The target is a thioredoxin from Alphaproteobacteria, one of a family of small proteins known for thiol-disulfide exchange. The binding site lies near its C-terminus, across a strand, a helix and the tail of the chain.

Target sequence: MKRRDFLTLGALGTAALALPSVALGDELVYRPGIVEQELKAGRLVLLDFYAPWCGTCRAQRRVIEALRAENPEYDRRIAFVEVDWDSHRKAEITRKLKIPRRSTLVLLSPEGEVGRVVAETSREAIKGLLDWAVEGS

The binder is a nanobody that starts as: QVQLVESGGGLVQVGGSLRLSCVVSGSISDSNFLGWYRQAPGKRREMVADINYNGLTKYAGSVKGRFTISRDNAKKTSYLQMNNVKPEDTGVYYCRLLSIGEYWGQGTQVTVSS

Computed backbone of the complex, before any changes:
Amino acid sequence: MKRRDFLTLGALGTAALALPSVALGDELVYRPGIVEQELKAGRLVLLDFYAPWCGTCRAQRRVIEALRAENPEYDRRIAFVEVDWDSHRKAEITRKLKIPRRSTLVLLSPEGEVGRVVAETSREAIKGLLDWAVEGS
Amino acid sequence: QVQLVESGGGLVQVGGSLRLSCVVSGSISDSNFLGWYRQAPGKRREMVADINYNGLTKYAGSVKGRFTISRDNAKKTSYLQMNNVKPEDTGVYYCRLLSIGEYWGQGTQVTVSS
């Protein structure tokens, strides 16, 4: 949120100002094109097929949040993108990636899918997936 | 039960080549990573190369262009081809599987002599 100290703050593109300041560490919301956009920006993309009613999804989210708090390189190297399960279960992205259920985490690179975690909540599995993005960089 | 068995370690002269193999036994998910890590005396264990189920690879900068990781999913085997080896490549090489859990081999010694 910006203070208005001047009457003429040149009209910036509405898309840039339509998005509030997004702190590093926040989650992006899936929309068509976001994966390509983030990959072109030099980040890998973690798609989190998530439903608010899903306990496994919340458990995975807690693990991801803990990992991100412990190592800020994850936020530098990975765009974390939530894909709402209820609205995307039959969407093209879901079919193309053959997502079997909510609580699926998929890491994408410009060269293709790096890996996925399906319904697994263990720290070891999730950390192993995210570590691809930061190891050997 | 998942087990990893490395082979192919040994003595190699500077500039030479060596091929490591790791055979995975047991049932594993399709979404997995097979990798090679190494530990030199007095150093932390470090990633050397990693390969996902679909063949996408990643290398440590120090080995890029000299080492090649590959895998044969039918044989549940990963290979590390080490070319143009240097004294800095000396260490214990560990095979790693990341699947539902993380599994390690016992390690195989690679010694680069001049």

All structures and binding effects described here are predicted by computation, not measured. Residues are numbered sequentially along each chain, without an antibody numbering scheme.

At the start, the binder's S31 and N52 hydrogen-bond to the target backbone along the strand, and its F33 rests against target V114 and W132. Every edit is to the binder, and each trial is made from, and compared with, the running best.

## Trial 1: L56->Y

L56, in CDR2, lies against target E111, V114 and W132. With tyrosine there, the modelled interaction gets weaker, so leucine stays. No reliable pose emerges, but the larger ring may fit this spot poorly.

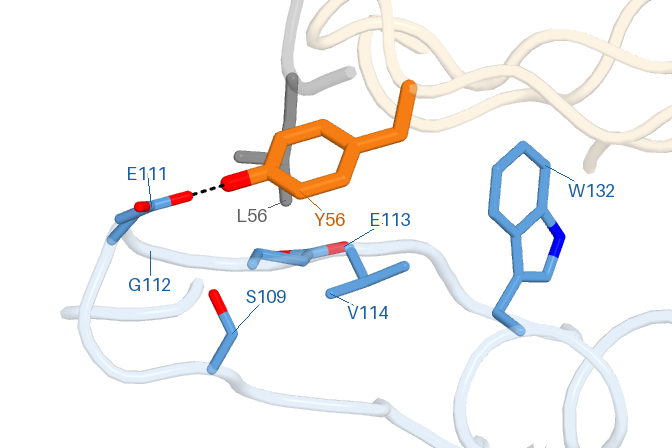
L56->Y near target E111, V114 and W132, with the old side chain gray, the new one orange and target residues blue. Here and below, any dashes link polar atoms that lie close in one sampled model; only those that persist from model to model count as bonds in the text.

## Trial 2: E102->L

E102, in CDR3, has no steady contact with the target. Leucine makes the modelled interaction much stronger, and this design becomes the running best.

L102 packs against target E124. Elsewhere, binder K58 gains contacts with G136 and S137 in the target's tail, and binder Y59 forms a backbone hydrogen bond with S137. The edit probably relieves repulsion between glutamates while offering a nonpolar surface to the carbon stem of E124.

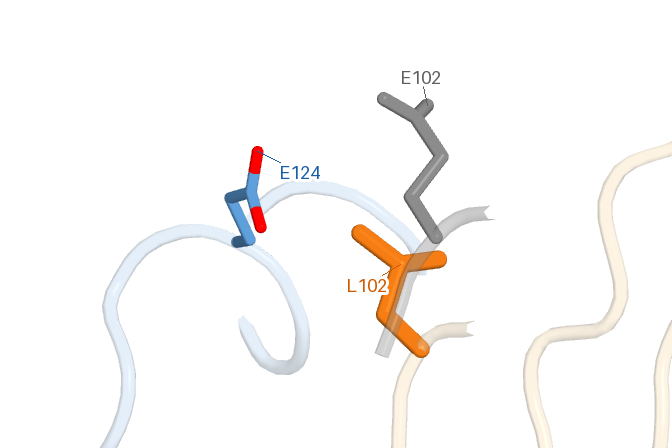
E102->L beside target E124.

## Trial 3: D50->E and Y53->L

In CDR2, D50 sits against target W132, while Y53 has no consistent partner. Together the edits greatly weaken the modelled interaction, and both are dropped. The binder cannot be placed with confidence, so contacts do not reveal which edit is responsible.

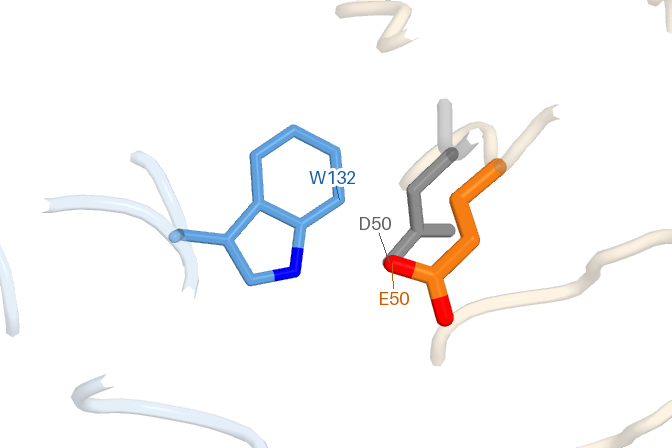
D50->E beside target W132.

## Trial 4: Y59->P and L102->V

Y59, in CDR2, bonds backbone to backbone with target S137, and L102 touches target E124. The modelled interaction gets weaker, leaving the running best unchanged.

V102 still reaches target E124 and adds A125, but P59 has no steady contact, and binder K58 loses its hydrogen bond to target W132. Disturbance around position 59 is a plausible cause, although the edits are not separated.

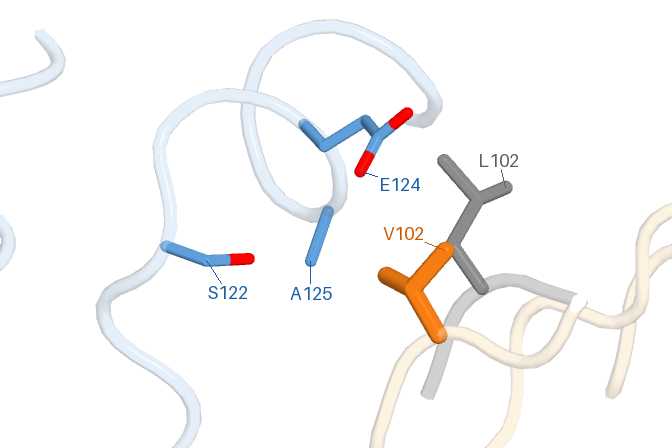
L102->V with target S122, E124 and A125.

## Trial 5: K58->V

K58, in CDR2, hydrogen-bonds to the backbone of target W132, E135 and G136, and lies against W132 and the tail. Valine leaves the modelled interaction much weaker and is not kept.

There is no dependable pose to inspect. Lysine's long, positively charged side chain probably suits the exposed carbonyls at the end of the helix, whereas valine's short hydrocarbon cannot bond to them.

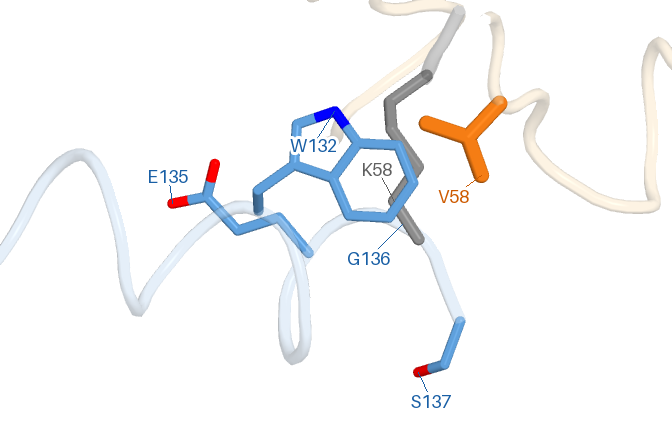
K58->V with target W132, E135, G136 and S137.

## Trial 6: Y59->L

Y59, the backbone partner of target S137, now changes alone. The result is a weaker modelled interaction, and tyrosine remains.

L59 only grazes target G136, and hydrogen bonds from binder K58 and K64 to the target's G136 and S137 disappear. Since both leucine and proline lose the backbone bond, the tyrosine ring may help position this stretch against the tail.

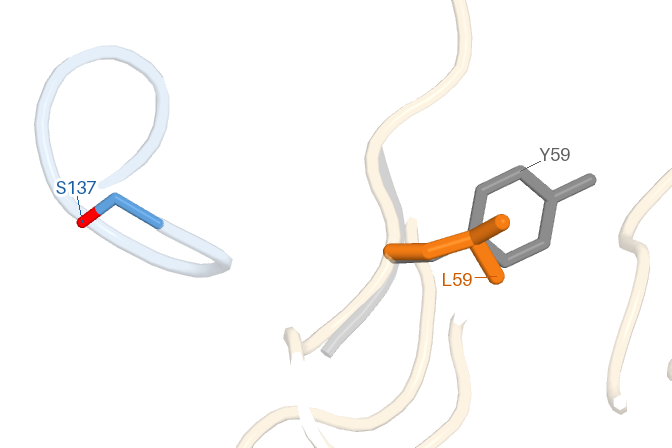
Y59->L beside target S137.

## Trial 7: S31->N and Y53->G

S31, in CDR1, touches target R116 and hydrogen-bonds to its backbone; Y53 makes no lasting contact. The modelled interaction weakens sharply, and neither edit is carried forward. With the pose uncertain, one can only suggest that asparagine crowds the strand or that glycine loosens CDR2.

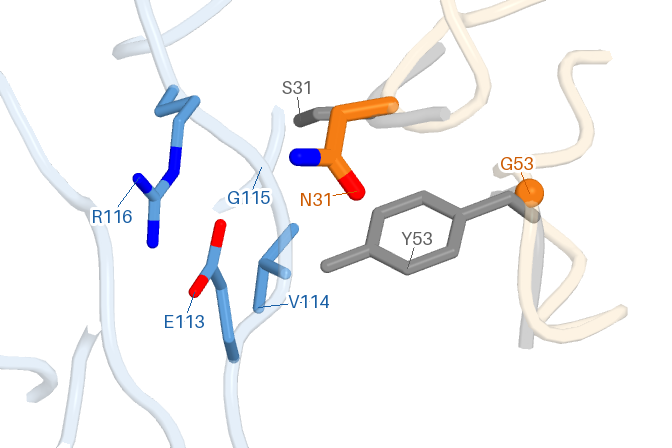
S31->N and Y53->G with target E113, V114, G115 and R116.

## Trial 8: K58->R and R96->Q

K58 holds the target's helix end and tail, while R96, in CDR3, just brushes target G128. This pair gives a much weaker modelled interaction and is discarded.

No trustworthy pose results. Arginine keeps lysine's charge but changes its hydrogen-bonding geometry, which may matter here, though losing R96 could equally be the cause.

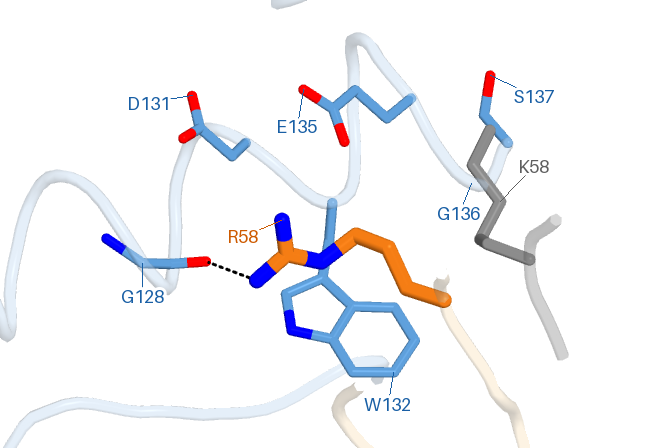
K58->R with target W132, E135, G136 and S137.

## Trial 9: R96->Y

Here R96, with its faint touch on target G128, is the only residue replaced. The modelled interaction gets much weaker, so arginine stays. The variant has no settled pose, and so light a contact does not explain the loss. Arginine's charge may suit this acidic helix.

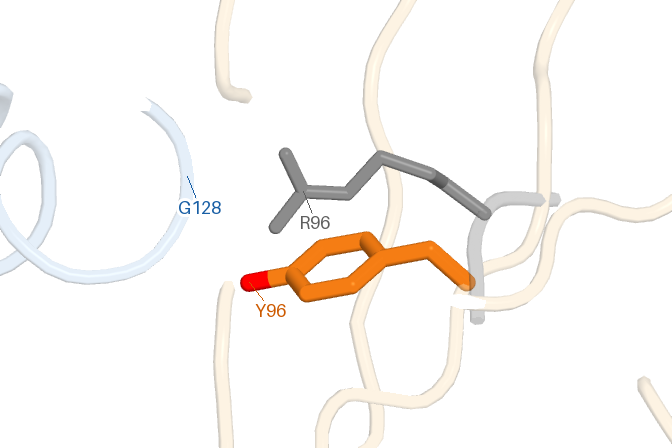
R96->Y beside target G128.

## Trial 10: D50->K and K58->T

D50 and K58 both touch target W132, and K58 also bonds to the backbone there and in the tail. The modelled interaction is far weaker, and the running best stands.

The binder's placement is again unreliable. Removing K58 could be enough, as trial 5 suggests, so the effect of K50 remains unknown.

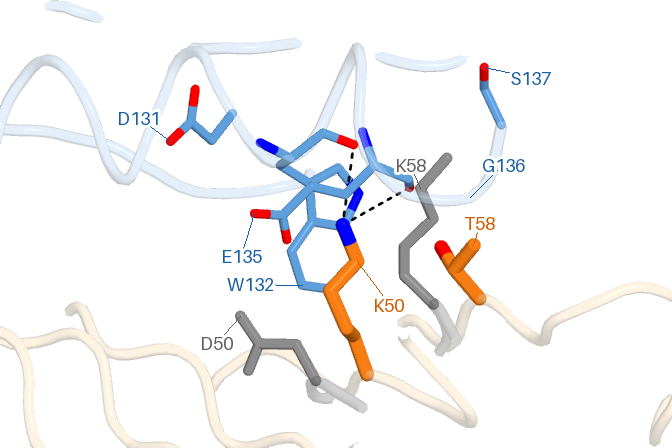
K58->T and D50->K with target D131, W132 and E135.

## Trial 11: D50->Y and Y53->H

D50 rests on target W132, and Y53 still lacks a steady partner. The modelled interaction becomes much stronger, and both edits join L102 in the running best.

Y50 packs against target W132, while H53 only skims target V114. Binder S31 gains a hydrogen bond to target E113 and binder L98 meets target L129, although some bonds to the tail are lost. Tyrosine plausibly gives W132 an aromatic partner and removes a negative charge near target E135, but neither edit is tested alone.

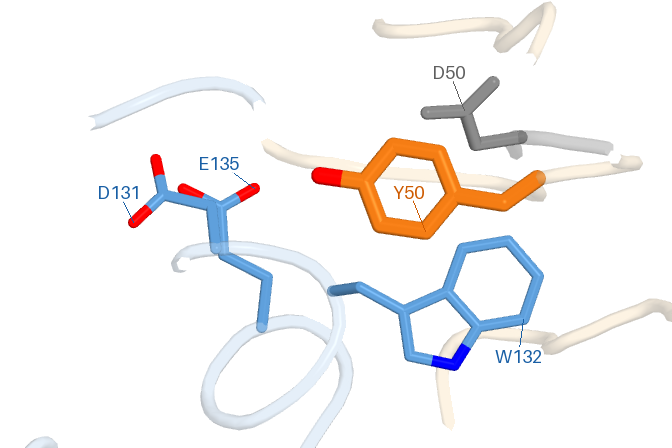
D50->Y with target D131, W132 and E135.

## Trial 12: L102->S

L102 lies against target E124. With serine, the modelled interaction weakens greatly, and leucine is retained. No clear pose is found. Because serine is also uncharged, leucine's benefit seems to involve nonpolar bulk as well as the removal of a charge.

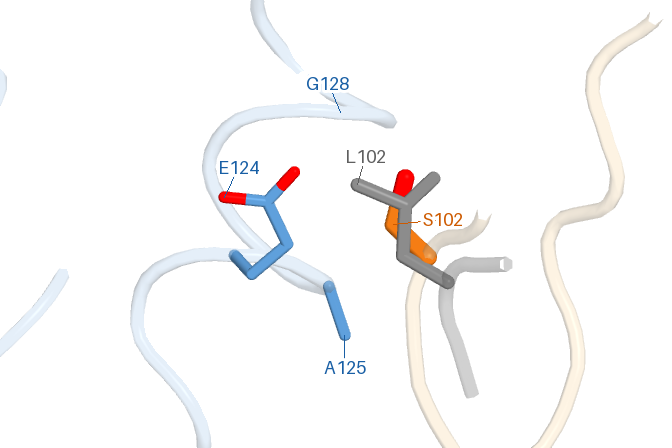
L102->S with target E124, A125 and G128.

## Trial 13: F33->I

F33, in CDR1, now contacts target V114, L129 and W132. Isoleucine strengthens the modelled interaction and is carried forward.

I33 keeps target V114 and W132 but no longer reaches L129, so the contacts alone do not explain the gain. Its branched shape may simply fit better between strand and helix.

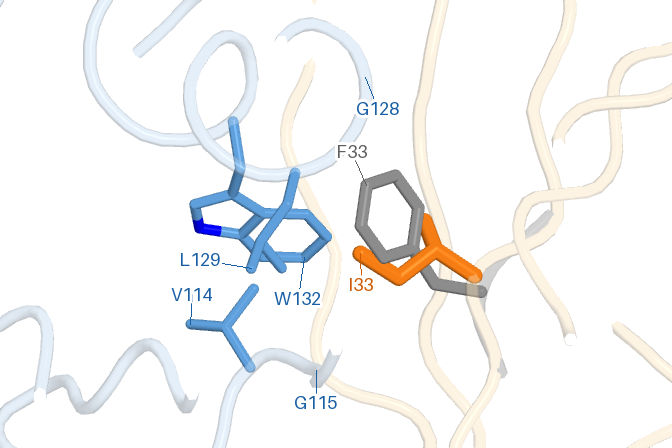
F33->I with target V114, L129 and W132.

## Trial 14: I33->F and L102->E

I33 touches target V114 and W132, and L102 touches target E124. Returning both to their starting residues makes the modelled interaction much weaker, so I33 and L102 stay.

F33 now contacts only target L129, and E102 lies against target E124 and A125. The loss exceeds the gain in trial 13, suggesting that placing glutamate beside E124 contributes.

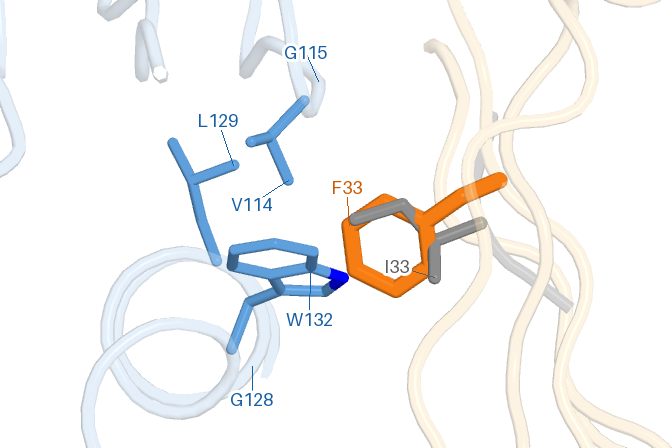
I33->F with target V114, L129 and W132.

## Trial 15: I33->V and N54->E

I33 sits on target V114 and W132, while N54, in CDR2, scarcely reaches target E113. A much weaker modelled interaction follows, and neither edit is kept.

No firm pose is available. Valine may be too short for the hydrophobic patch, E54 may repel target E113, or both.

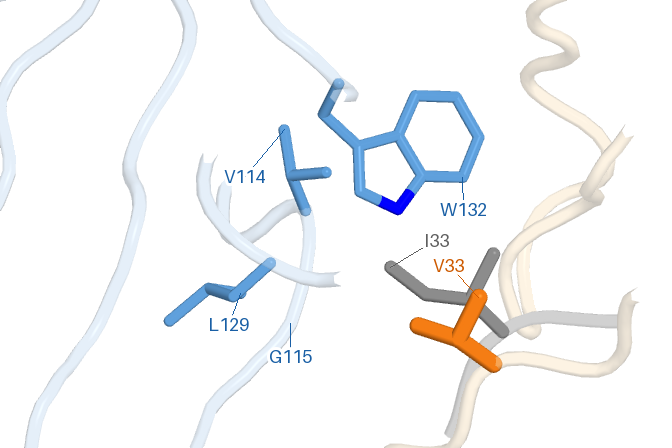
I33->V with target V114, L129 and W132.

## The overall best

The design from trial 13 is the overall best, carrying F33->I, D50->Y, Y53->H and E102->L. Its modelled interaction is much stronger than the starting design's, and its interface is predicted with confidence.

Final sequence: QVQLVESGGGLVQVGGSLRLSCVVSGSISDSNILGWYRQAPGKRREMVAYINHNGLTKYAGSVKGRFTISRDNAKKTSYLQMNNVKPEDTGVYYCRLLSIGLYWGQGTQVTVSS

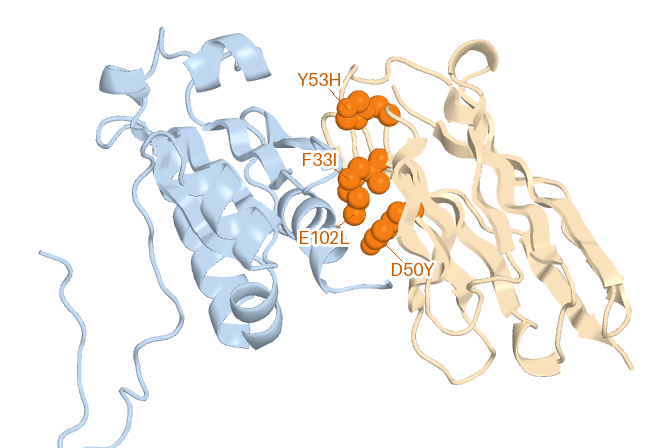
The final complex, with the target pale blue, the binder pale orange and side chains that differ from the start as orange spheres.

## What this target wants

The predictions favor hydrophobic cover for target V114 and W132: isoleucine at binder position 33, leucine at 56 and, in company with H53, tyrosine at 50, which also hydrogen-bonds to target E135 in the final model. At binder position 102, they favor leucine against target E124.

Polar contacts surround this patch. Binder S31 and N52 bond along the target's strand, K58 to the end of its helix, Y59 to its tail and R96 to the backbone of its G128. Single edits support keeping K58, Y59 and R96, whereas S31 changes only in a pair and N52 is untested.

The predictions argue against serine or glutamate at binder position 102, tyrosine at 56 or 96, leucine at 59 and a short side chain at 58. More tentatively, they discourage adding negative charge opposite this glutamate-rich surface.